# Nanobody variants against a bacterial NUMOD4 domain-containing protein

Target, a bacterial NUMOD4 domain-containing protein: MSTQELVVGGWTKYHALTPEDQKVFDEAMYGFVGVKYTPQEVSTQLVNGTNYRYRCAASMPPSQVVWEAIVEIYKPIEGKPHIVSIHKI

Starting nanobody, numbered sequentially along the chain: QVQLQESGGGLVQAGGSLRLSCAASGYTGDFFLMAWYRQAPGKEREFVAAIFLDGDTDYADSVKGRFTISRDNAKNTVYLQMNSLKPEDTAVYYCAAFTIVRGKGRAYWGQGTQVTVSS

Co-folded model of the target and the binder:
């Protein structure tokens, strides 16, 4: 059970990634190259499955340029997580 | 299938200008990010400039003030205006475009265009 309180719309407050949160991110992002996303915090919403929105530091290695992005991922009850959207903030 | 084609490279004297273009074909959606990279002989590929879907841009420190990235969303084309060129700008310039296809991130790369700046 998450220790985070729900907020409006049934999303948790942003919090540090649990190992499971990190595993979902790693699986969804597997094989994506060119831009490196390092999740800093995550907010989750329990639906039929789980919606995740990760606040990430983003970069294009070997460049030192860094920006912030939201990576949204959906993990169905059965099946693999997949990327819903990526956007700069 | 998506193809990226760079053009506009060539030989130019130091202090000169070139404009690179990169046209994407075979894709009708939006790229959330388009970028230019370059690779000089014996060196690692390095970031040059990026433009996001909202028009925001970022540049490597080495090119700030000299290079300008822009995009034409109607043509799925990205441009790099390179001014005040220096011999150290000599490299193969690669275009990249990033999107999401069927829940997976995808990066597409062009074949590259040679830019040579003589002193």
């Amino acid at each position: 059970m998450s220790t985070q309180e729900l907020v409006v719309g049934g999303w948790t407050k942003y919090h540090a990634l649990t190992p499971e949160d990190q595993k979902v991110f790693d699986e969804a992002m597997y094989g994506f190259v060119g831009v490196k996303y390092t999740p800093q915090e995550v907010s989750t919403q329990l639906v039929n499955g789980t919606n995740y929105r990760y606040r990430c530091a983003a970069s294009m290695p070997p460049s030192q340029v860094v920006w912030e992005a939201i990576v949204e991922i959906y993990k169905p009850i059965e099946g693999k997580p997949h990327i819903v959207s990526i956007h700069k903030i | 299938q998506v193809q990226l084609q760079e053009s506009g490279g060539g030989l130019v004297q130091a202090g000169g200008s070139l404009r690179l273009s990169c046209a994407a074909s075979g894709y009708t959606g939006d790229f959330f990010l388009m970028a230019w990279y370059r690779q000089a002989p014996g060196k690692e590929r390095e970031f040059v400039a990026a433009i996001f879907l909202d028009g925001d841009t970022d540049y490597a420190d080495s090119v700030k003030g000299r290079f300008t990235i822009s995009r034409d969303n109607a043509k799925n084309t990205v441009y790099l205006q390179m001014n005040s060129l220096k011999p150290e700008d000599t490299a193969v310039y690669y275009c990249a475009a990033f999107t999401i296809v069927r829940g997976k991130g995808r990066a597409y790369w062009g074949q590259g265009t040679q830019v040579t700046v003589s002193s």

All structures and effects described here were computed from models of the binding interface, not measured.

1. The first step, p.Ala107Gln in the binder's CDR3, was predicted to destabilize the complex severely. Ala107 had only grazed target Phe32 and Val33, and with glutamine the nanobody could not be placed reliably on the target. A longer, polar side chain may have had no room there. The starting design remained the template, the best design so far and the basis for the next mutation.

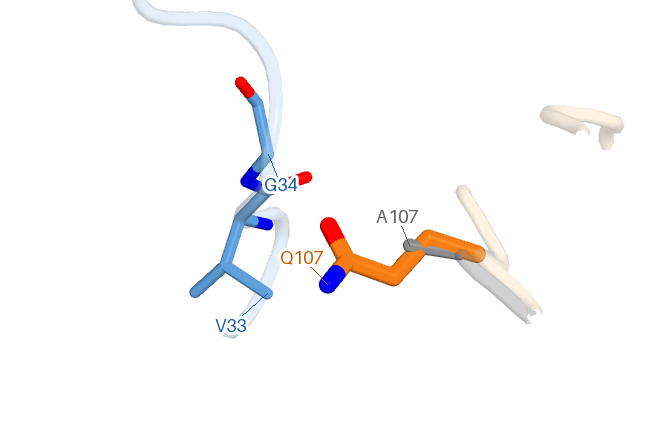
Close-up of p.Ala107Gln, with the old side chain in gray, the new one in orange, and target Val33 and Gly34 in blue. Only one of the repeated predictions is pictured each time, with dashes for its possible hydrogen bonds; the discussion ignores those that don't recur across predictions.

2. In CDR2, p.Asp56Pro was expected to reduce affinity sharply. Binder Asp56 had formed a salt bridge with target Lys88, whereas the variant had no dependable binding geometry. Proline removed the negative charge and also restricted the backbone, so either effect could have been responsible. The template kept aspartate.

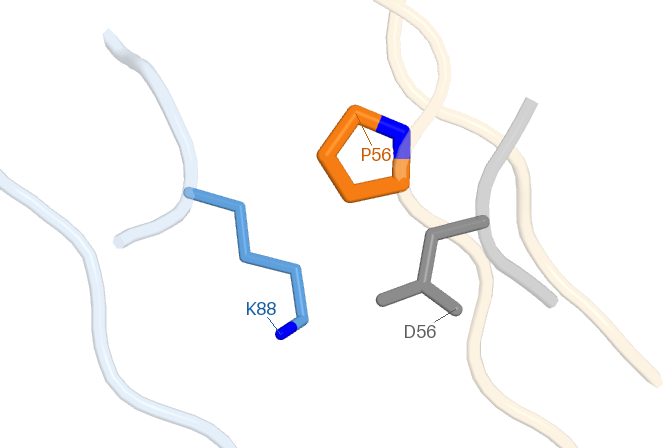
The p.Asp56Pro mutation beside target Lys88.

3. A large loss of predicted affinity followed p.Arg106His in CDR3, and the mutation was dropped. Binder Arg106 had made only glancing contact with target Phe32, yet the histidine variant gave no trustworthy model of the complex. So slight a contact did not explain the size of the loss.

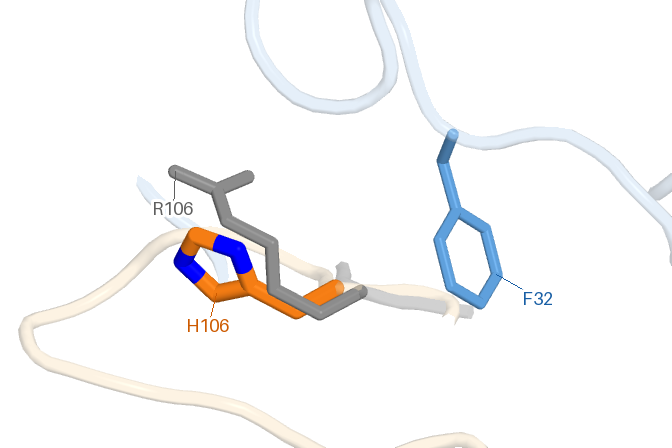
The p.Arg106His mutation with target Phe32.

4. The neighboring mutation, p.Gly105Met, was predicted to destabilize the complex strongly. Binder Gly105 had brushed target Phe32 and Ile83, and methionine left the binding arrangement uncertain. Glycine takes little space and allows backbone angles that other residues disfavor, and the loop may have needed either property. The template was unchanged.

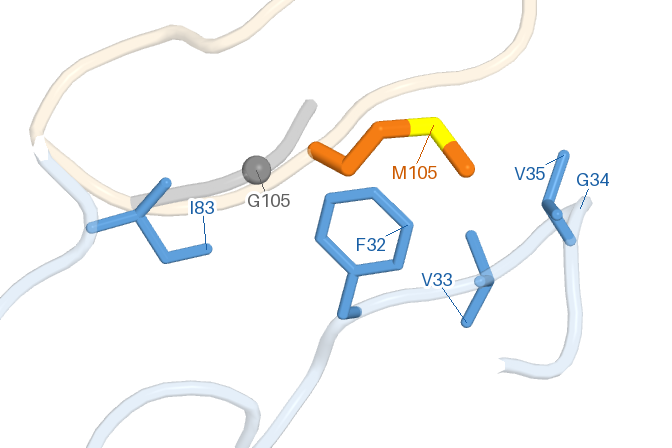
The p.Gly105Met mutation among target Phe32, Val33, Gly34, Val35 and Ile83.

5. Also in CDR3, p.Ala107Gly was expected to enhance affinity greatly. Alanine had lightly touched target Phe32 and Val33, and glycine kept only the touch on Phe32. The gains lay elsewhere: binder Asp56 now packed against target Lys88, binder Phe98 against target Met60, and binder Trp109 against target Val33. Removing a methyl group plausibly let the surrounding residues settle closer, a reading consistent with the loss seen for the larger glutamine. This variant became the template.

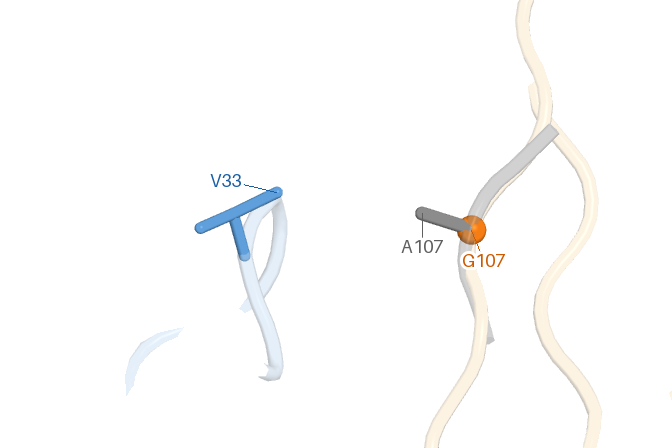
The p.Ala107Gly mutation next to target Val33.

6. Made on the Gly107 template, p.Gly103Asp in CDR3 was predicted to destabilize the complex markedly. Binder Gly103 had shared a backbone-to-backbone hydrogen bond with target Ile83, but no reliable placement emerged for the variant. Although such a bond uses no side chain, it depends on the shape and close approach of the main chain, which aspartate may have disturbed. Glycine was retained.

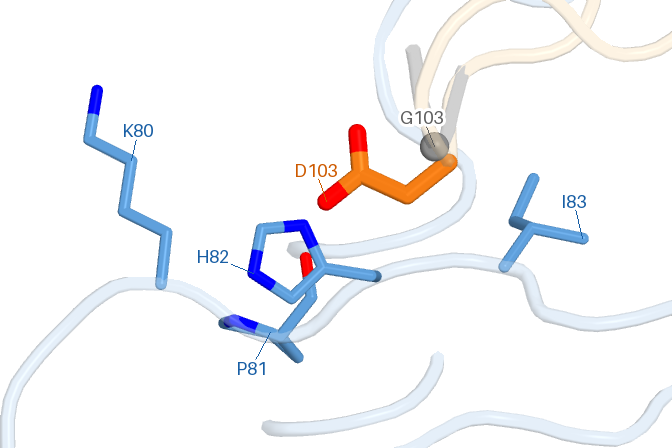
The p.Gly103Asp variant laid onto the template's pose, with target Lys80, Pro81, His82 and Ile83.

7. With p.Phe52Trp in CDR2, affinity was expected to fall steeply. Tryptophan lay against target Trp67 and Lys88, just as phenylalanine had. However, all three packing contacts gained in step 5 disappeared. The larger ring probably shifted the way the nanobody sat, keeping its own partners at the expense of others. The template kept Phe52.

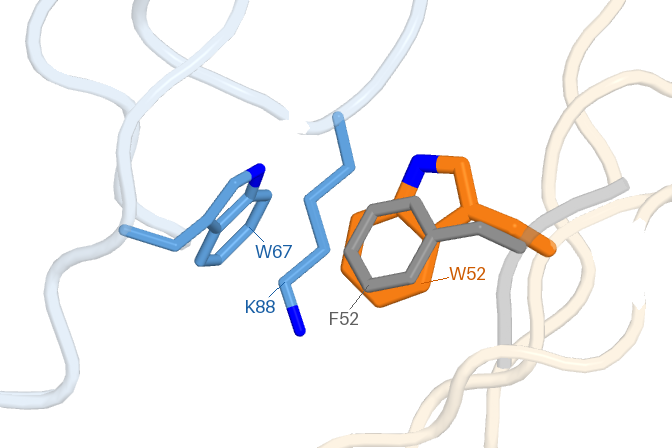
The p.Phe52Trp mutation with target Trp67 and Lys88.

8. Adding a hydroxyl group in CDR3, through p.Phe98Tyr, was predicted to destabilize the complex substantially. Binder Phe98 had rested against target Phe32, Gly34, Val35 and Met60, and tyrosine kept all but Met60. Binder Ala35 also lost target Met60, and binder Trp109 lost target Val33. A hydroxyl needs both space and a hydrogen-bonding partner, and this largely nonpolar site may have lacked one or both. The mutation was not kept.

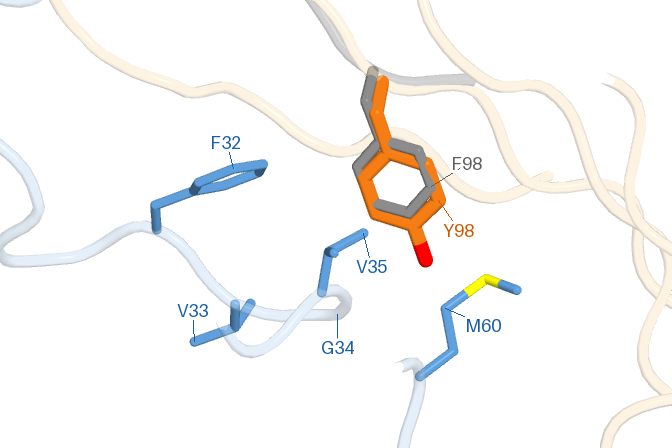
The p.Phe98Tyr mutation among target Phe32, Val33, Gly34, Val35 and Met60.

9. The CDR2 mutation p.Asp58Leu was predicted to stabilize the complex. In the template, Asp58 had only skimmed target Val65, Trp67 and Lys88, whereas leucine packed against Val65 and Trp67. A hydrocarbon side chain likely suited these hydrophobic residues better than a carboxylate, which is costly to strip of water. Leu58 joined Gly107 in the new template.

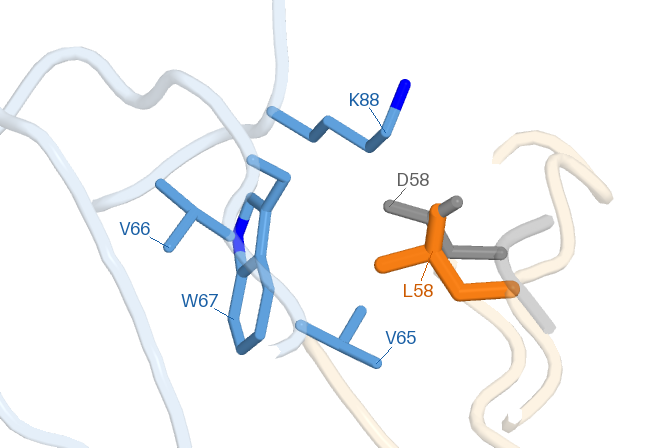
The p.Asp58Leu mutation near target Val65, Val66, Trp67 and Lys88.

10. Back in CDR3, p.Phe98Met was expected to reduce affinity. Methionine held on to target Phe32 and Gly34 but gave up Val35 and Met60. In CDR1, binder Leu33 lost its packing with target Met60 and Trp67, and binder Ala35 parted from Met60 as well. Hydrophobic character alone seemed insufficient, perhaps because a flexible chain could not fill the space of a flat ring. Phe98 stayed.

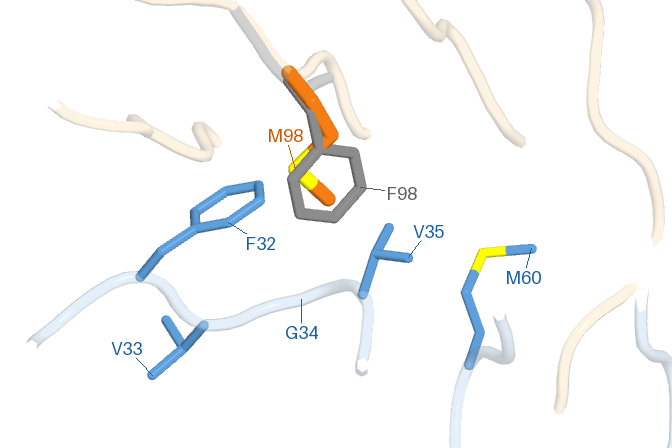
The p.Phe98Met mutation with target Phe32, Val33, Gly34, Val35 and Met60.

11. Predicted affinity was essentially unchanged by p.Lys104Arg in CDR3. Lysine had formed hydrogen bonds to the backbone of target Glu27 and Ala28, and arginine extended these to the backbone of Tyr30. Binder Leu58 gained packing with target Lys88, while binder Leu33 and Tyr37 lost theirs with target Met60. The changes may have offset each other, or hydrogen bonds here may have been worth little. The template kept lysine.

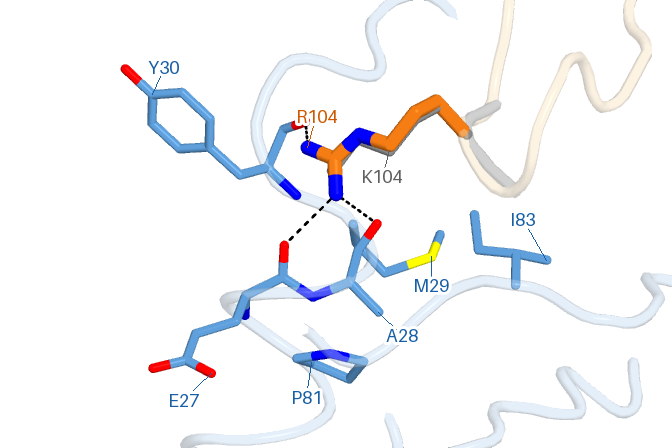
The p.Lys104Arg mutation near target Glu27, Ala28, Met29, Tyr30, Pro81 and Ile83.

12. At the same position, p.Lys104Thr was predicted neither to stabilize nor to destabilize the complex appreciably. Threonine gave up the hydrogen bonds to target Glu27 and Ala28 and made only a faint contact with target Ile83. Together with the arginine result, this suggested that the bonds added little net stability, as often happens when water can satisfy the same groups. The template stayed as it was.

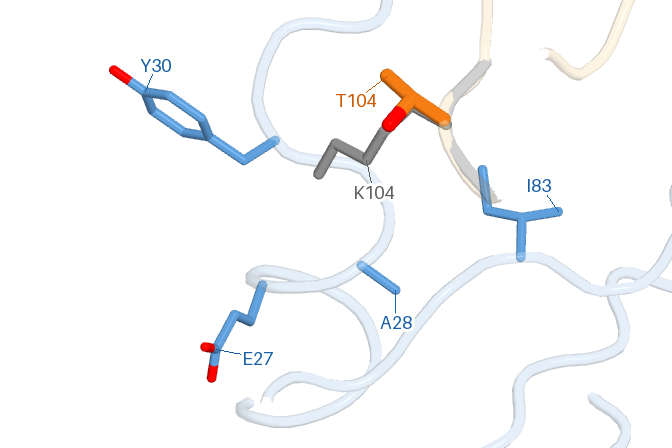
The p.Lys104Thr mutation with target Glu27, Ala28, Tyr30 and Ile83.

13. In CDR2, p.Leu58Tyr was expected to reduce affinity considerably. Leucine had engaged both target Val65 and Trp67, but tyrosine engaged only Val65, and binder Ala35 lost contact with target Met60. A new salt bridge between binder Asp54 and target Lys88 did not compensate. The patch appeared to prefer a compact nonpolar side chain to a long, rigid one with a polar tip. Leu58 was retained.

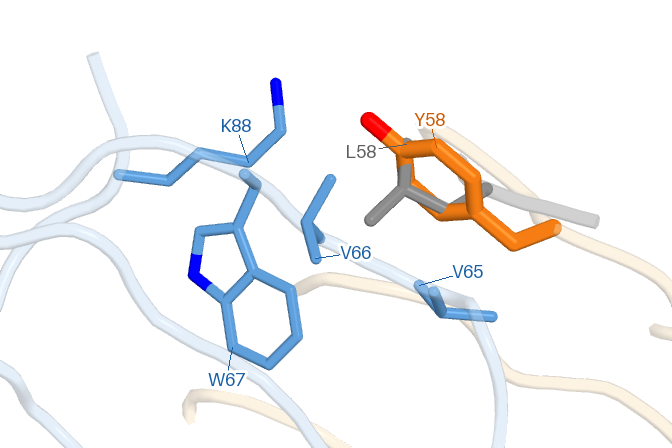
The p.Leu58Tyr mutation beside target Val65, Val66, Trp67 and Lys88.

14. The CDR1 mutation p.Leu33Met left the predicted stability of the complex about the same. Methionine packed against target Met60 and Trp67, as leucine had. The two side chains are similar in volume and hydrophobicity, which apparently mattered more here than branching. The template kept Leu33.

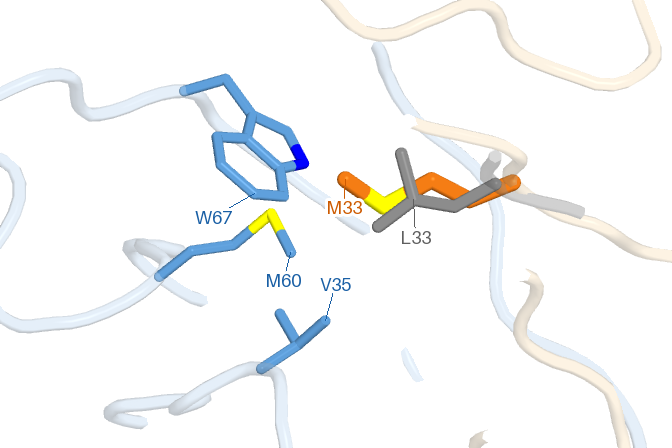
The p.Leu33Met mutation with target Val35, Met60 and Trp67.

15. Little change in affinity was expected from p.Leu58Ile in CDR2. Isoleucine preserved the packing with target Val65 and Trp67 and also reached Lys88, without evident benefit. Either branched aliphatic residue therefore seemed to suit a position where aspartate and tyrosine had fared worse. Leucine remained in the template.

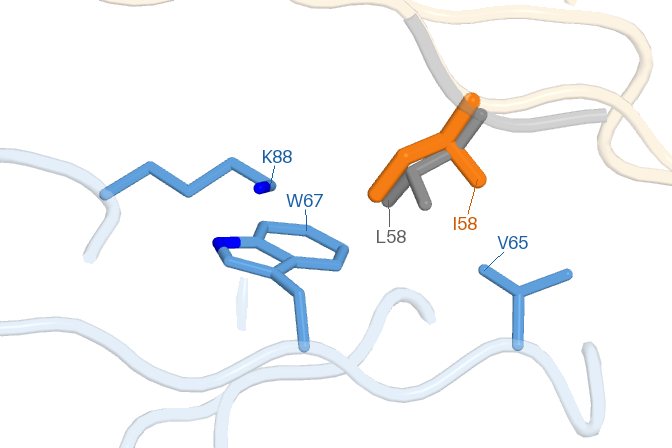
The p.Leu58Ile mutation near target Val65, Trp67 and Lys88.

16. The CDR3 mutation p.Phe98Leu was predicted to destabilize the complex greatly. Leucine still met target Gly34 and Val35 but no longer packed against Phe32 or Met60. Binder Ala35 lost target Met60 and binder Trp109 lost target Val33 and Gly34, although binder Leu58 gained target Lys88. Leucine was probably too short to span the site. All three replacements of Phe98 had lost target Met60, both directly and through binder Ala35, which pointed to a need for phenylalanine's particular shape. The template was unchanged.

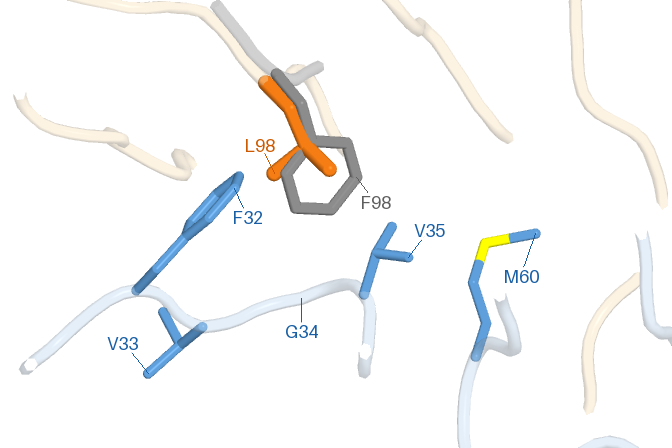
The p.Phe98Leu mutation among target Phe32, Val33, Gly34, Val35 and Met60.

17. In CDR2, p.Phe52Met was expected to leave affinity roughly where it was. Methionine took over the packing with target Trp67 and Lys88, and binder Leu58 gained a contact with that same lysine. Set beside the tryptophan result, this implied that position 52 accepted moderate hydrophobic bulk and did not require an aromatic ring. The mutation was not carried forward.

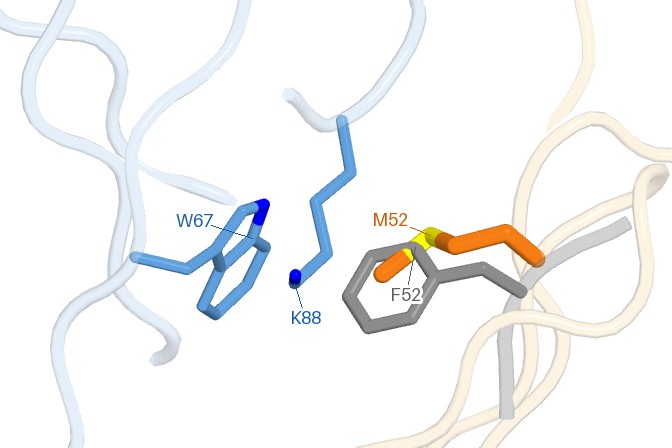
The p.Phe52Met mutation beside target Trp67 and Lys88.

The best design overall was the template from step 9, which carried p.Asp58Leu and p.Ala107Gly and was predicted to form a far more stable complex than the starting nanobody.

Its sequence: QVQLQESGGGLVQAGGSLRLSCAASGYTGDFFLMAWYRQAPGKEREFVAAIFLDGDTLYADSVKGRFTISRDNAKNTVYLQMNSLKPEDTAVYYCAAFTIVRGKGRGYWGQGTQVTVSS

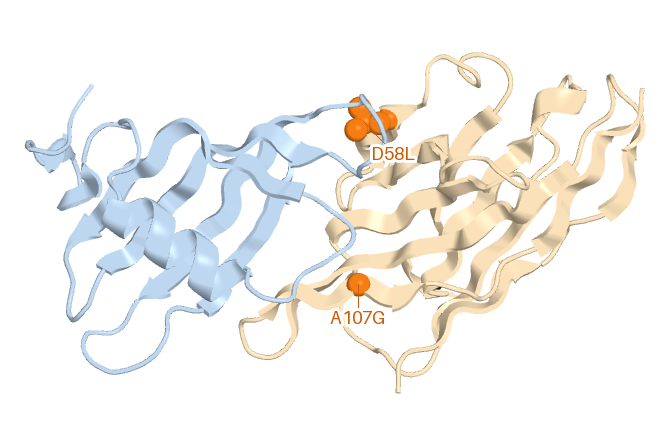
The whole final complex, with the target in pale blue, the binder in pale orange, and the changed residues Leu58 and Gly107 as orange spheres.

Taken together, the predictions favored a binder that fitted closely against the target's hydrophobic loop and strand residues. Binder Phe98 spanned target Phe32, Gly34, Val35 and Met60, and none of tyrosine, methionine or leucine matched it. Around target Trp67, medium-sized nonpolar side chains were favored: leucine or methionine at binder position 33, phenylalanine or methionine at 52, and leucine or isoleucine at 58. Binder Asp56 supplied a complementary charge for target Lys88.

In CDR3, the predictions favored glycine at 103, 105 and 107, probably for close approach or backbone freedom, and arginine over histidine at 106 for reasons the contacts did not reveal. Position 104 accepted lysine, arginine or threonine despite their different hydrogen bonding. Binder Phe32 and Ile100 and the framework residues Tyr37, Glu44, Phe47 and Trp109 also lined the modelled interface, as did Ala35, but their preferences went untested.

The changes to avoid, by these predictions, were larger residues at the three CDR3 glycines, proline at 56, histidine at 106, tryptophan at 52, aspartate or tyrosine at 58, and the tested replacements of Phe98. Several unfavorable mutations kept most of their own contacts while other residues lost theirs, especially with target Met60, so each side chain was best judged by its effect on the whole interface.